Biochemist: This site asks a binder to cover greasy side chains while also satisfying arginines, acidic groups and histidines close by. It belongs to a DUF4258 domain-containing protein from Thermodesulfobacteriota, and the binder is a nanobody, numbered sequentially along its chain.

The target sequence is: MGFTEVKARILNCLRSGEYDHEARGKIEVKNLLACGQVTEEDVIRLVSRTNGGQYVVSPHHADQTVMVHVFRPIHHGVTWYIKFYFIEPGAVFISVHL

The starting nanobody is: QVQLQESGGGLVQAGGSLRLSCAASGTTLRIDPMGWYRQAPGKEREFVATILRSGFGVYADSVKGRFTISRDNAKNTVYLQMNSLKPEDTAVYYCAVDLWDDDRPDKPNYYWGQGTQVTVSS

Predicted complex (target, then binder):
Amino acid sequence: MGFTEVKARILNCLRSGEYDHEARGKIEVKNLLACGQVTEEDVIRLVSRTNGGQYVVSPHHADQTVMVHVFRPIHHGVTWYIKFYFIEPGAVFISVHL
Amino acid sequence: QVQLQESGGGLVQAGGSLRLSCAASGTTLRIDPMGWYRQAPGKEREFVATILRSGFGVYADSVKGRFTISRDNAKNTVYLQMNSLKPEDTAVYYCAVDLWDDDRPDKPNYYWGQGTQVTVSS
């Protein structure tokens, strides 16, 4: 699955509300969407501004069969980090932060 | 046509405070993020702060804890409260807005104000 398909799929998940967040473990301020500091619309705009040069994918450290997608959009000169993986029918966000 | 008008700059002693305002006129600014940049003489323009539609503020490391960005949607105005000012904060401060285009969502479309001078003396 390439960047264009990943981007389209996560935007669809965001617009349809078909997403969740990783369960709490060690608590850090790493998921501003989950804690309500940013809105779904904010994240849609950040994802929409992400291009292929700002995308990497890697295996999940806890389960290498799961691919973690990382978007690093730049907005007003500040890099955001948006990390997620897919679980049918939606997505799970790991990180939404600076 | 978007017009941005900065105000509130001036001369202040180190340790002092200023509040900058950016009043926006135009039909779309309530939707788009607004932010502040600054430029000292002989230096590149640098990011200071931005406020997302949610009201979430994002800050450059050099101003975290000292500056606070906020918004009054009824007045289409964004504020930058600058506390504990240092001589290195001396710059022209610019308000900027990203005019979002749904047809080209991956292209930034920044519109800039005229700037307001902030001078911090020792």

Structural biologist: All structures and effects here come from computational prediction, and real binding may differ. Each mutant is compared with the parent sequence, meaning the best design up to that point.

Biochemist: What does p.Pro33Thr do in the nanobody's CDR1?

Structural biologist: Predicted affinity is higher, so it enters the parent sequence. Proline has no stable contact, whereas threonine rests against the target's His76, which may explain the gain. Elsewhere, binder Phe47 leaves His76, Arg53 loses its bonds to the target's Glu41 and Asp42, and Arg30 nears the like-charged target Arg45.

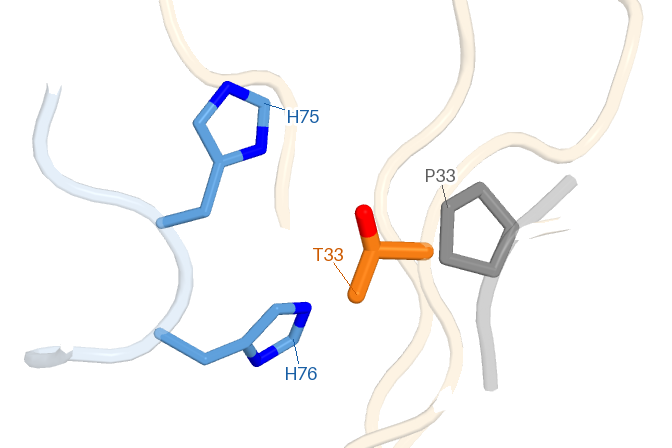
The p.Pro33Thr swap beside target His75 and His76, with the old side chain gray, the new one orange and target residues blue. Each close-up shows one of several predicted models, with close polar atoms joined by dashes; only those that persist from model to model count as bonds in the text.

Biochemist: And next door, p.Asp32Asn?

Structural biologist: That is predicted to diminish binding. Aspartate lies against the target's Arg45; with asparagine, no reliable binding arrangement emerges. The two are similar in size, so the negative charge probably matters.

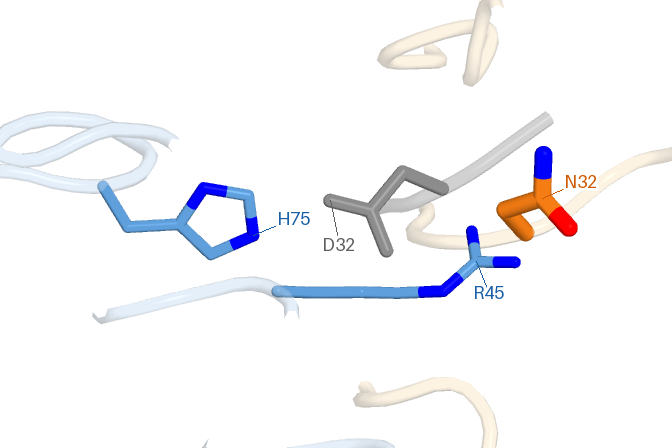
The p.Asp32Asn swap with target Arg45 and His75.

Biochemist: How about p.Trp100Gln in CDR3?

Structural biologist: It comes out behind in the prediction. Tryptophan spreads over the target's helical Arg45, Ser48 and Arg49, while glutamine reaches only Arg45. A broad aromatic face suits arginine side chains, and a new salt bridge from binder Asp32 to Arg49 apparently cannot replace it.

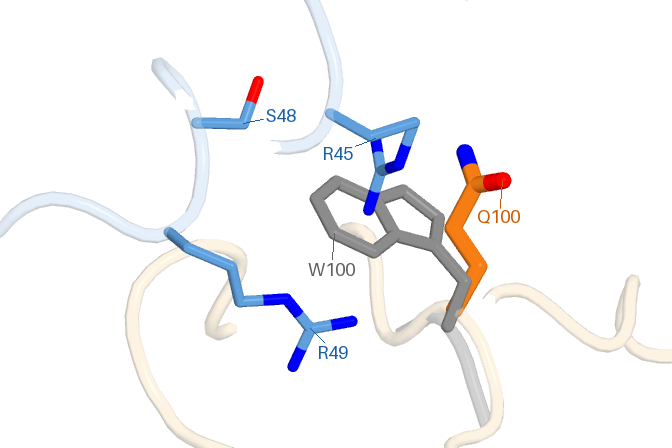
The p.Trp100Gln swap with target Arg45, Ser48 and Arg49.

Biochemist: What happens with p.Val58Phe in CDR2?

Structural biologist: Predicted affinity is about the same, so valine stays. It already touches the target's Val78 and Leu98. Phenylalanine adds Trp80, and binder Thr33 trades packing on His76 for a hydrogen bond to it. The extra hydrophobic bulk brings no evident benefit.

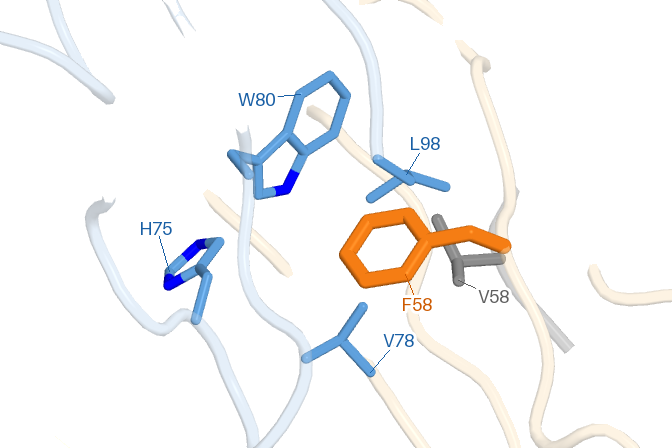
The p.Val58Phe swap with target His75, Val78, Trp80 and Leu98.

Biochemist: And p.Thr50His, also in CDR2?

Structural biologist: This mutant comes out ahead in the prediction and becomes the parent sequence. Threonine meets only the target's His76; histidine spans His75, His76 and Val78. Its flat, polar ring plausibly fits this partly polar loop better, even though binder Tyr37 loses touch with His76.

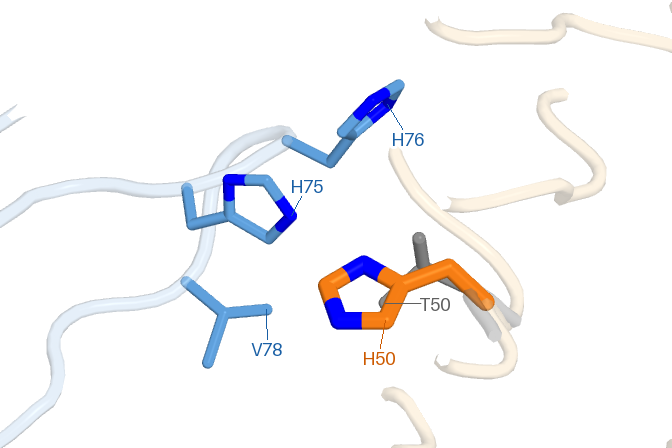
The p.Thr50His swap with target His75, His76 and Val78.

Biochemist: What about the combination p.Thr33Pro/p.His50Thr/p.Lys107Glu?

Structural biologist: Predicted affinity is far lower, and the complex has no dependable placement. In the parent sequence, Thr33 now hydrogen-bonds to the target's His75, and both it and His50 lean on His75 and His76. CDR3's Lys107 only grazes the target's Arg49. Undoing two favorable swaps probably contributes, but the charge reversal's share cannot be separated.

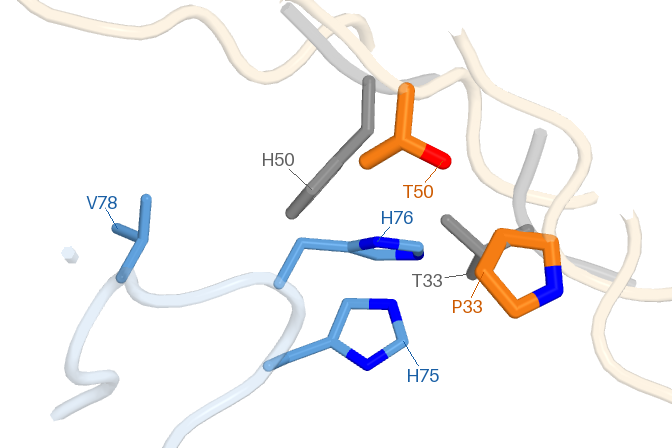
The p.Thr33Pro and p.His50Thr swaps with target His75, His76 and Val78.

Biochemist: How does p.Tyr110Val fare in CDR3?

Structural biologist: It is predicted to boost binding and is carried forward. Tyrosine presses on the target's His76, which valine hardly reaches, and binder His50 also loses that contact. The contacts don't explain the gain.

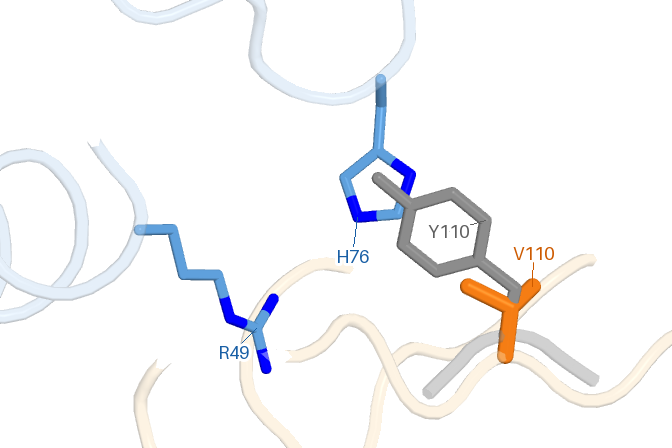
The p.Tyr110Val swap with target Arg49 and His76.

Biochemist: And nearby, p.Pro108Gln?

Structural biologist: The prediction is essentially level, and proline remains. It skims the target's Arg49, while glutamine also brushes Ile74 and His76. Such glancing contacts seem to count for little.

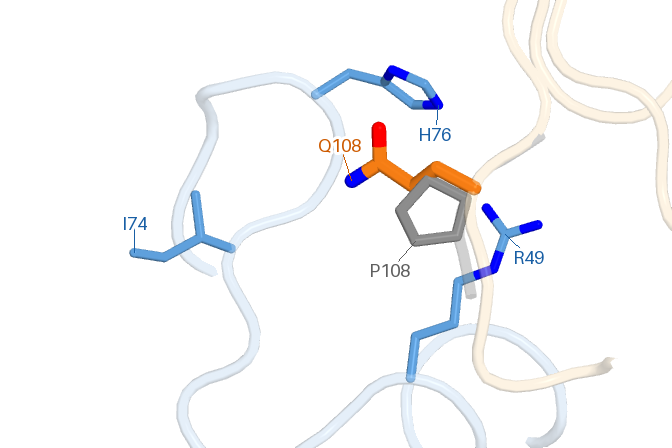
The p.Pro108Gln swap with target Arg49, Ile74 and His76.

Biochemist: Back in CDR1, what does p.Thr33Ile do?

Structural biologist: It comes out far behind in the prediction. Isoleucine still sits against the target's His75 and His76, but cannot make threonine's hydrogen bond to His75. Proline also lacks a hydroxyl, so a small polar side chain seems to suit this spot.

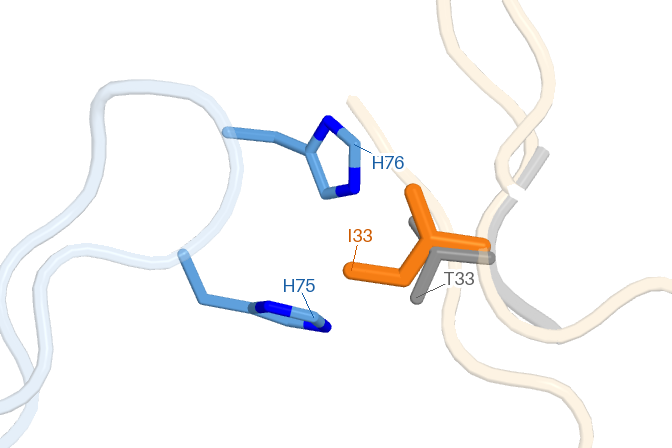
The p.Thr33Ile swap with target His75 and His76.

Biochemist: What about p.Phe56Gln in CDR2?

Structural biologist: Predicted affinity is much lower. Phenylalanine nestles among the target's Leu32, Gln37, Val38, Trp80 and Leu98, a largely hydrophobic patch. Glutamine yields no trustworthy arrangement, presumably because a polar amide poorly replaces the ring there.

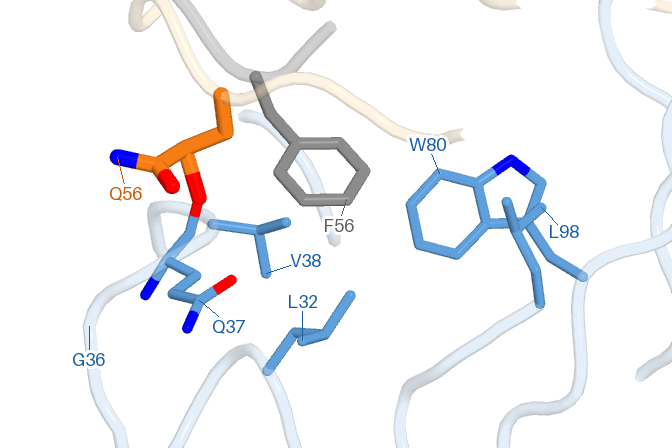
The p.Phe56Gln swap with target Leu32, Gly36, Gln37, Val38, Trp80 and Leu98.

Biochemist: And p.Phe56Arg?

Structural biologist: This is predicted to diminish binding sharply too, again leaving the nanobody's placement uncertain. Arginine is long, but burying its charge in the patch that phenylalanine covers would probably be costly.

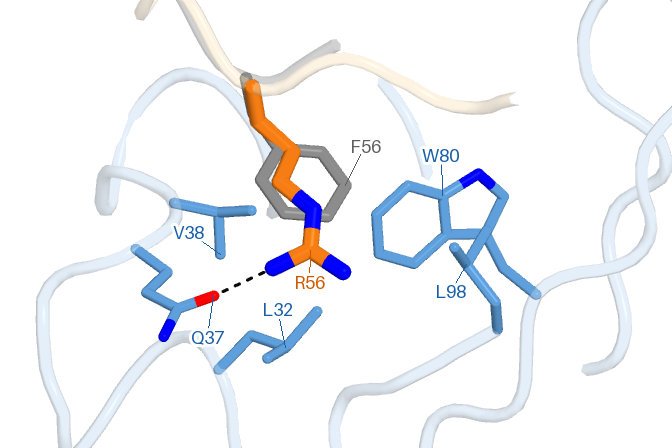
The p.Phe56Arg swap with target Leu32, Gln37, Val38, Trp80 and Leu98.

Biochemist: In the same loop, how does p.Ser54Ala compare?

Structural biologist: Its predicted affinity is lower. Serine touches the target's Thr39 and hydrogen-bonds to Asp42; alanine only skims those two and Gln37. Losing the hydroxyl that partners the carboxylate is the likely cost.

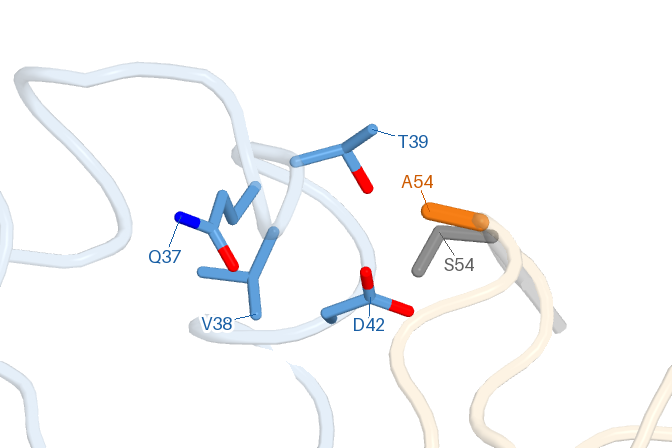
The p.Ser54Ala swap with target Gln37, Val38, Thr39 and Asp42.

Biochemist: What comes of p.Arg30Gln/p.Gly57Pro/p.Asp106Trp, one swap in each CDR?

Structural biologist: Together they are predicted to boost binding, and all join the parent sequence. Arg30 sits near the target's Arg45, positive beside positive, whereas glutamine hydrogen-bonds to it, though binder Asp32 stops packing there. Position 57 has no steady contact either way, and 106 remains at the fringe of the target's Ser48 and Arg49. Relieved repulsion or a stiffer CDR2 could help, but no swap is isolated.

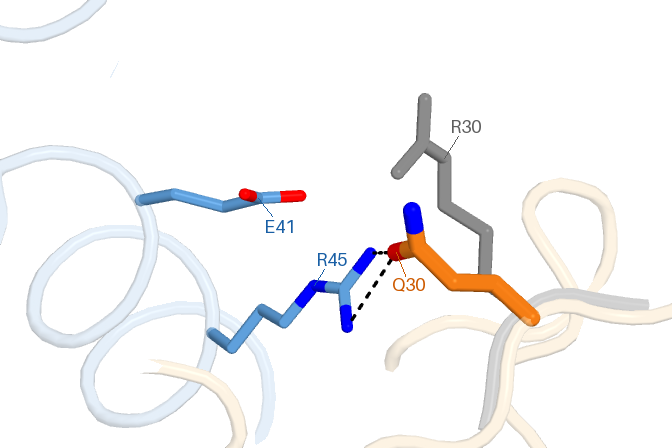
The p.Arg30Gln swap with target Glu41 and Arg45.

Biochemist: What does p.Phe56Leu give?

Structural biologist: It falls behind in the prediction, though less severely than the glutamine and arginine mutants did. Leucine keeps the target's Val38 and Trp80 but misses Leu32, Gln37 and Leu98. Binder Lys107 also loses a backbone hydrogen bond to the target's Arg49. The patch appears to need breadth as well as hydrophobicity.

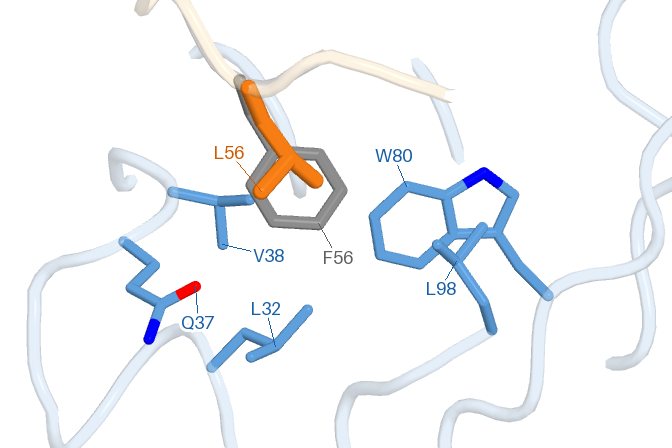
The p.Phe56Leu swap with target Leu32, Gln37, Val38, Trp80 and Leu98.

Biochemist: And p.Leu52His in CDR2?

Structural biologist: Predicted affinity is far lower, with no convincing bound arrangement. Leucine fits against the target's Asp42 and Trp80. A rigid, polar ring may have the wrong shape or chemistry for that space.

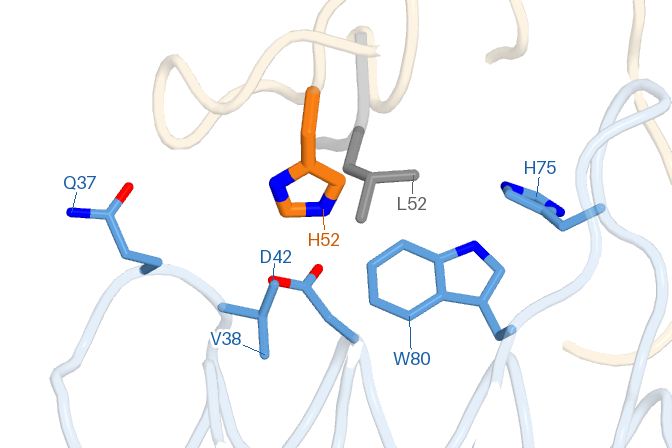
The p.Leu52His swap with target Gln37, Val38, Asp42, His75 and Trp80.

Biochemist: How about p.Trp106Glu in CDR3?

Structural biologist: Predicted binding is about unchanged, so tryptophan stays. Both residues only graze the target's Ser48 and Arg49. Around the target's Arg45, binder Asp32 resumes packing and Arg53 is no longer close, while Lys107 loses its backbone bond to Arg49. That such different side chains tie suggests position 106 contributes little.

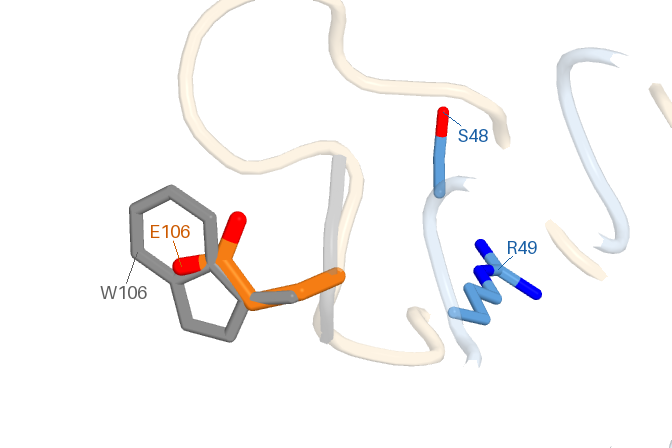
The p.Trp106Glu swap with target Ser48 and Arg49.

Biochemist: Which design comes out best overall?

Structural biologist: The one carrying p.Arg30Gln/p.Pro33Thr/p.Thr50His/p.Gly57Pro/p.Asp106Trp/p.Tyr110Val. Its predicted affinity is far higher than the starting nanobody's, and its interface is modelled with confidence.

Its sequence is: QVQLQESGGGLVQAGGSLRLSCAASGTTLQIDTMGWYRQAPGKEREFVAHILRSGFPVYADSVKGRFTISRDNAKNTVYLQMNSLKPEDTAVYYCAVDLWDDDRPWKPNVYWGQGTQVTVSS

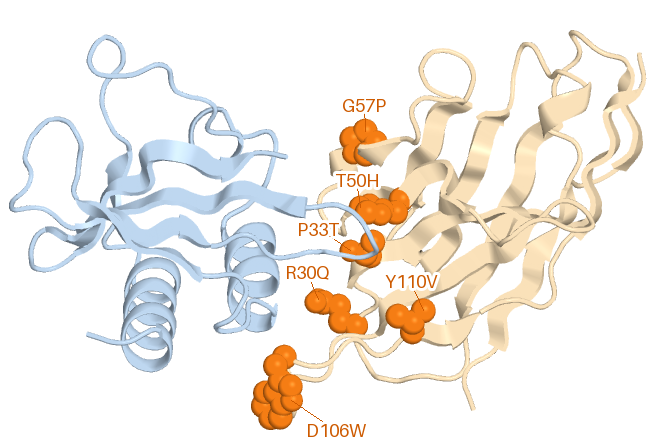
The whole final complex, with the target pale blue, the binder pale orange and side chains that differ from the start as orange spheres.

Biochemist: So what does this target want from a binder?

Structural biologist: The predictions favor a broad hydrophobic ring at binder position 56 for the patch around the target's Trp80, supported by leucine at 52. They favor small hydroxyl side chains at 33 and 54, bonding to the target's His75 and Asp42, and histidine at 50 against its Val78.

Along the target's arginine-bearing helix, they favor tryptophan at binder position 100 and aspartate at 32. In the best design, Asp32 and Asp98 form salt bridges with the target's Arg45 and Arg49 respectively, though 98 is never varied. A neutral hydrogen-bonding residue at 30 may also help, and valine is preferred to tyrosine at 110 for unclear reasons.

They argue against polar, charged or smaller residues at 56, histidine at 52, shrinking Trp100, neutralizing Asp32 and removing either hydroxyl. Added bulk at 58 and the swaps tried singly at the peripheral positions 106 and 108 make little predicted difference.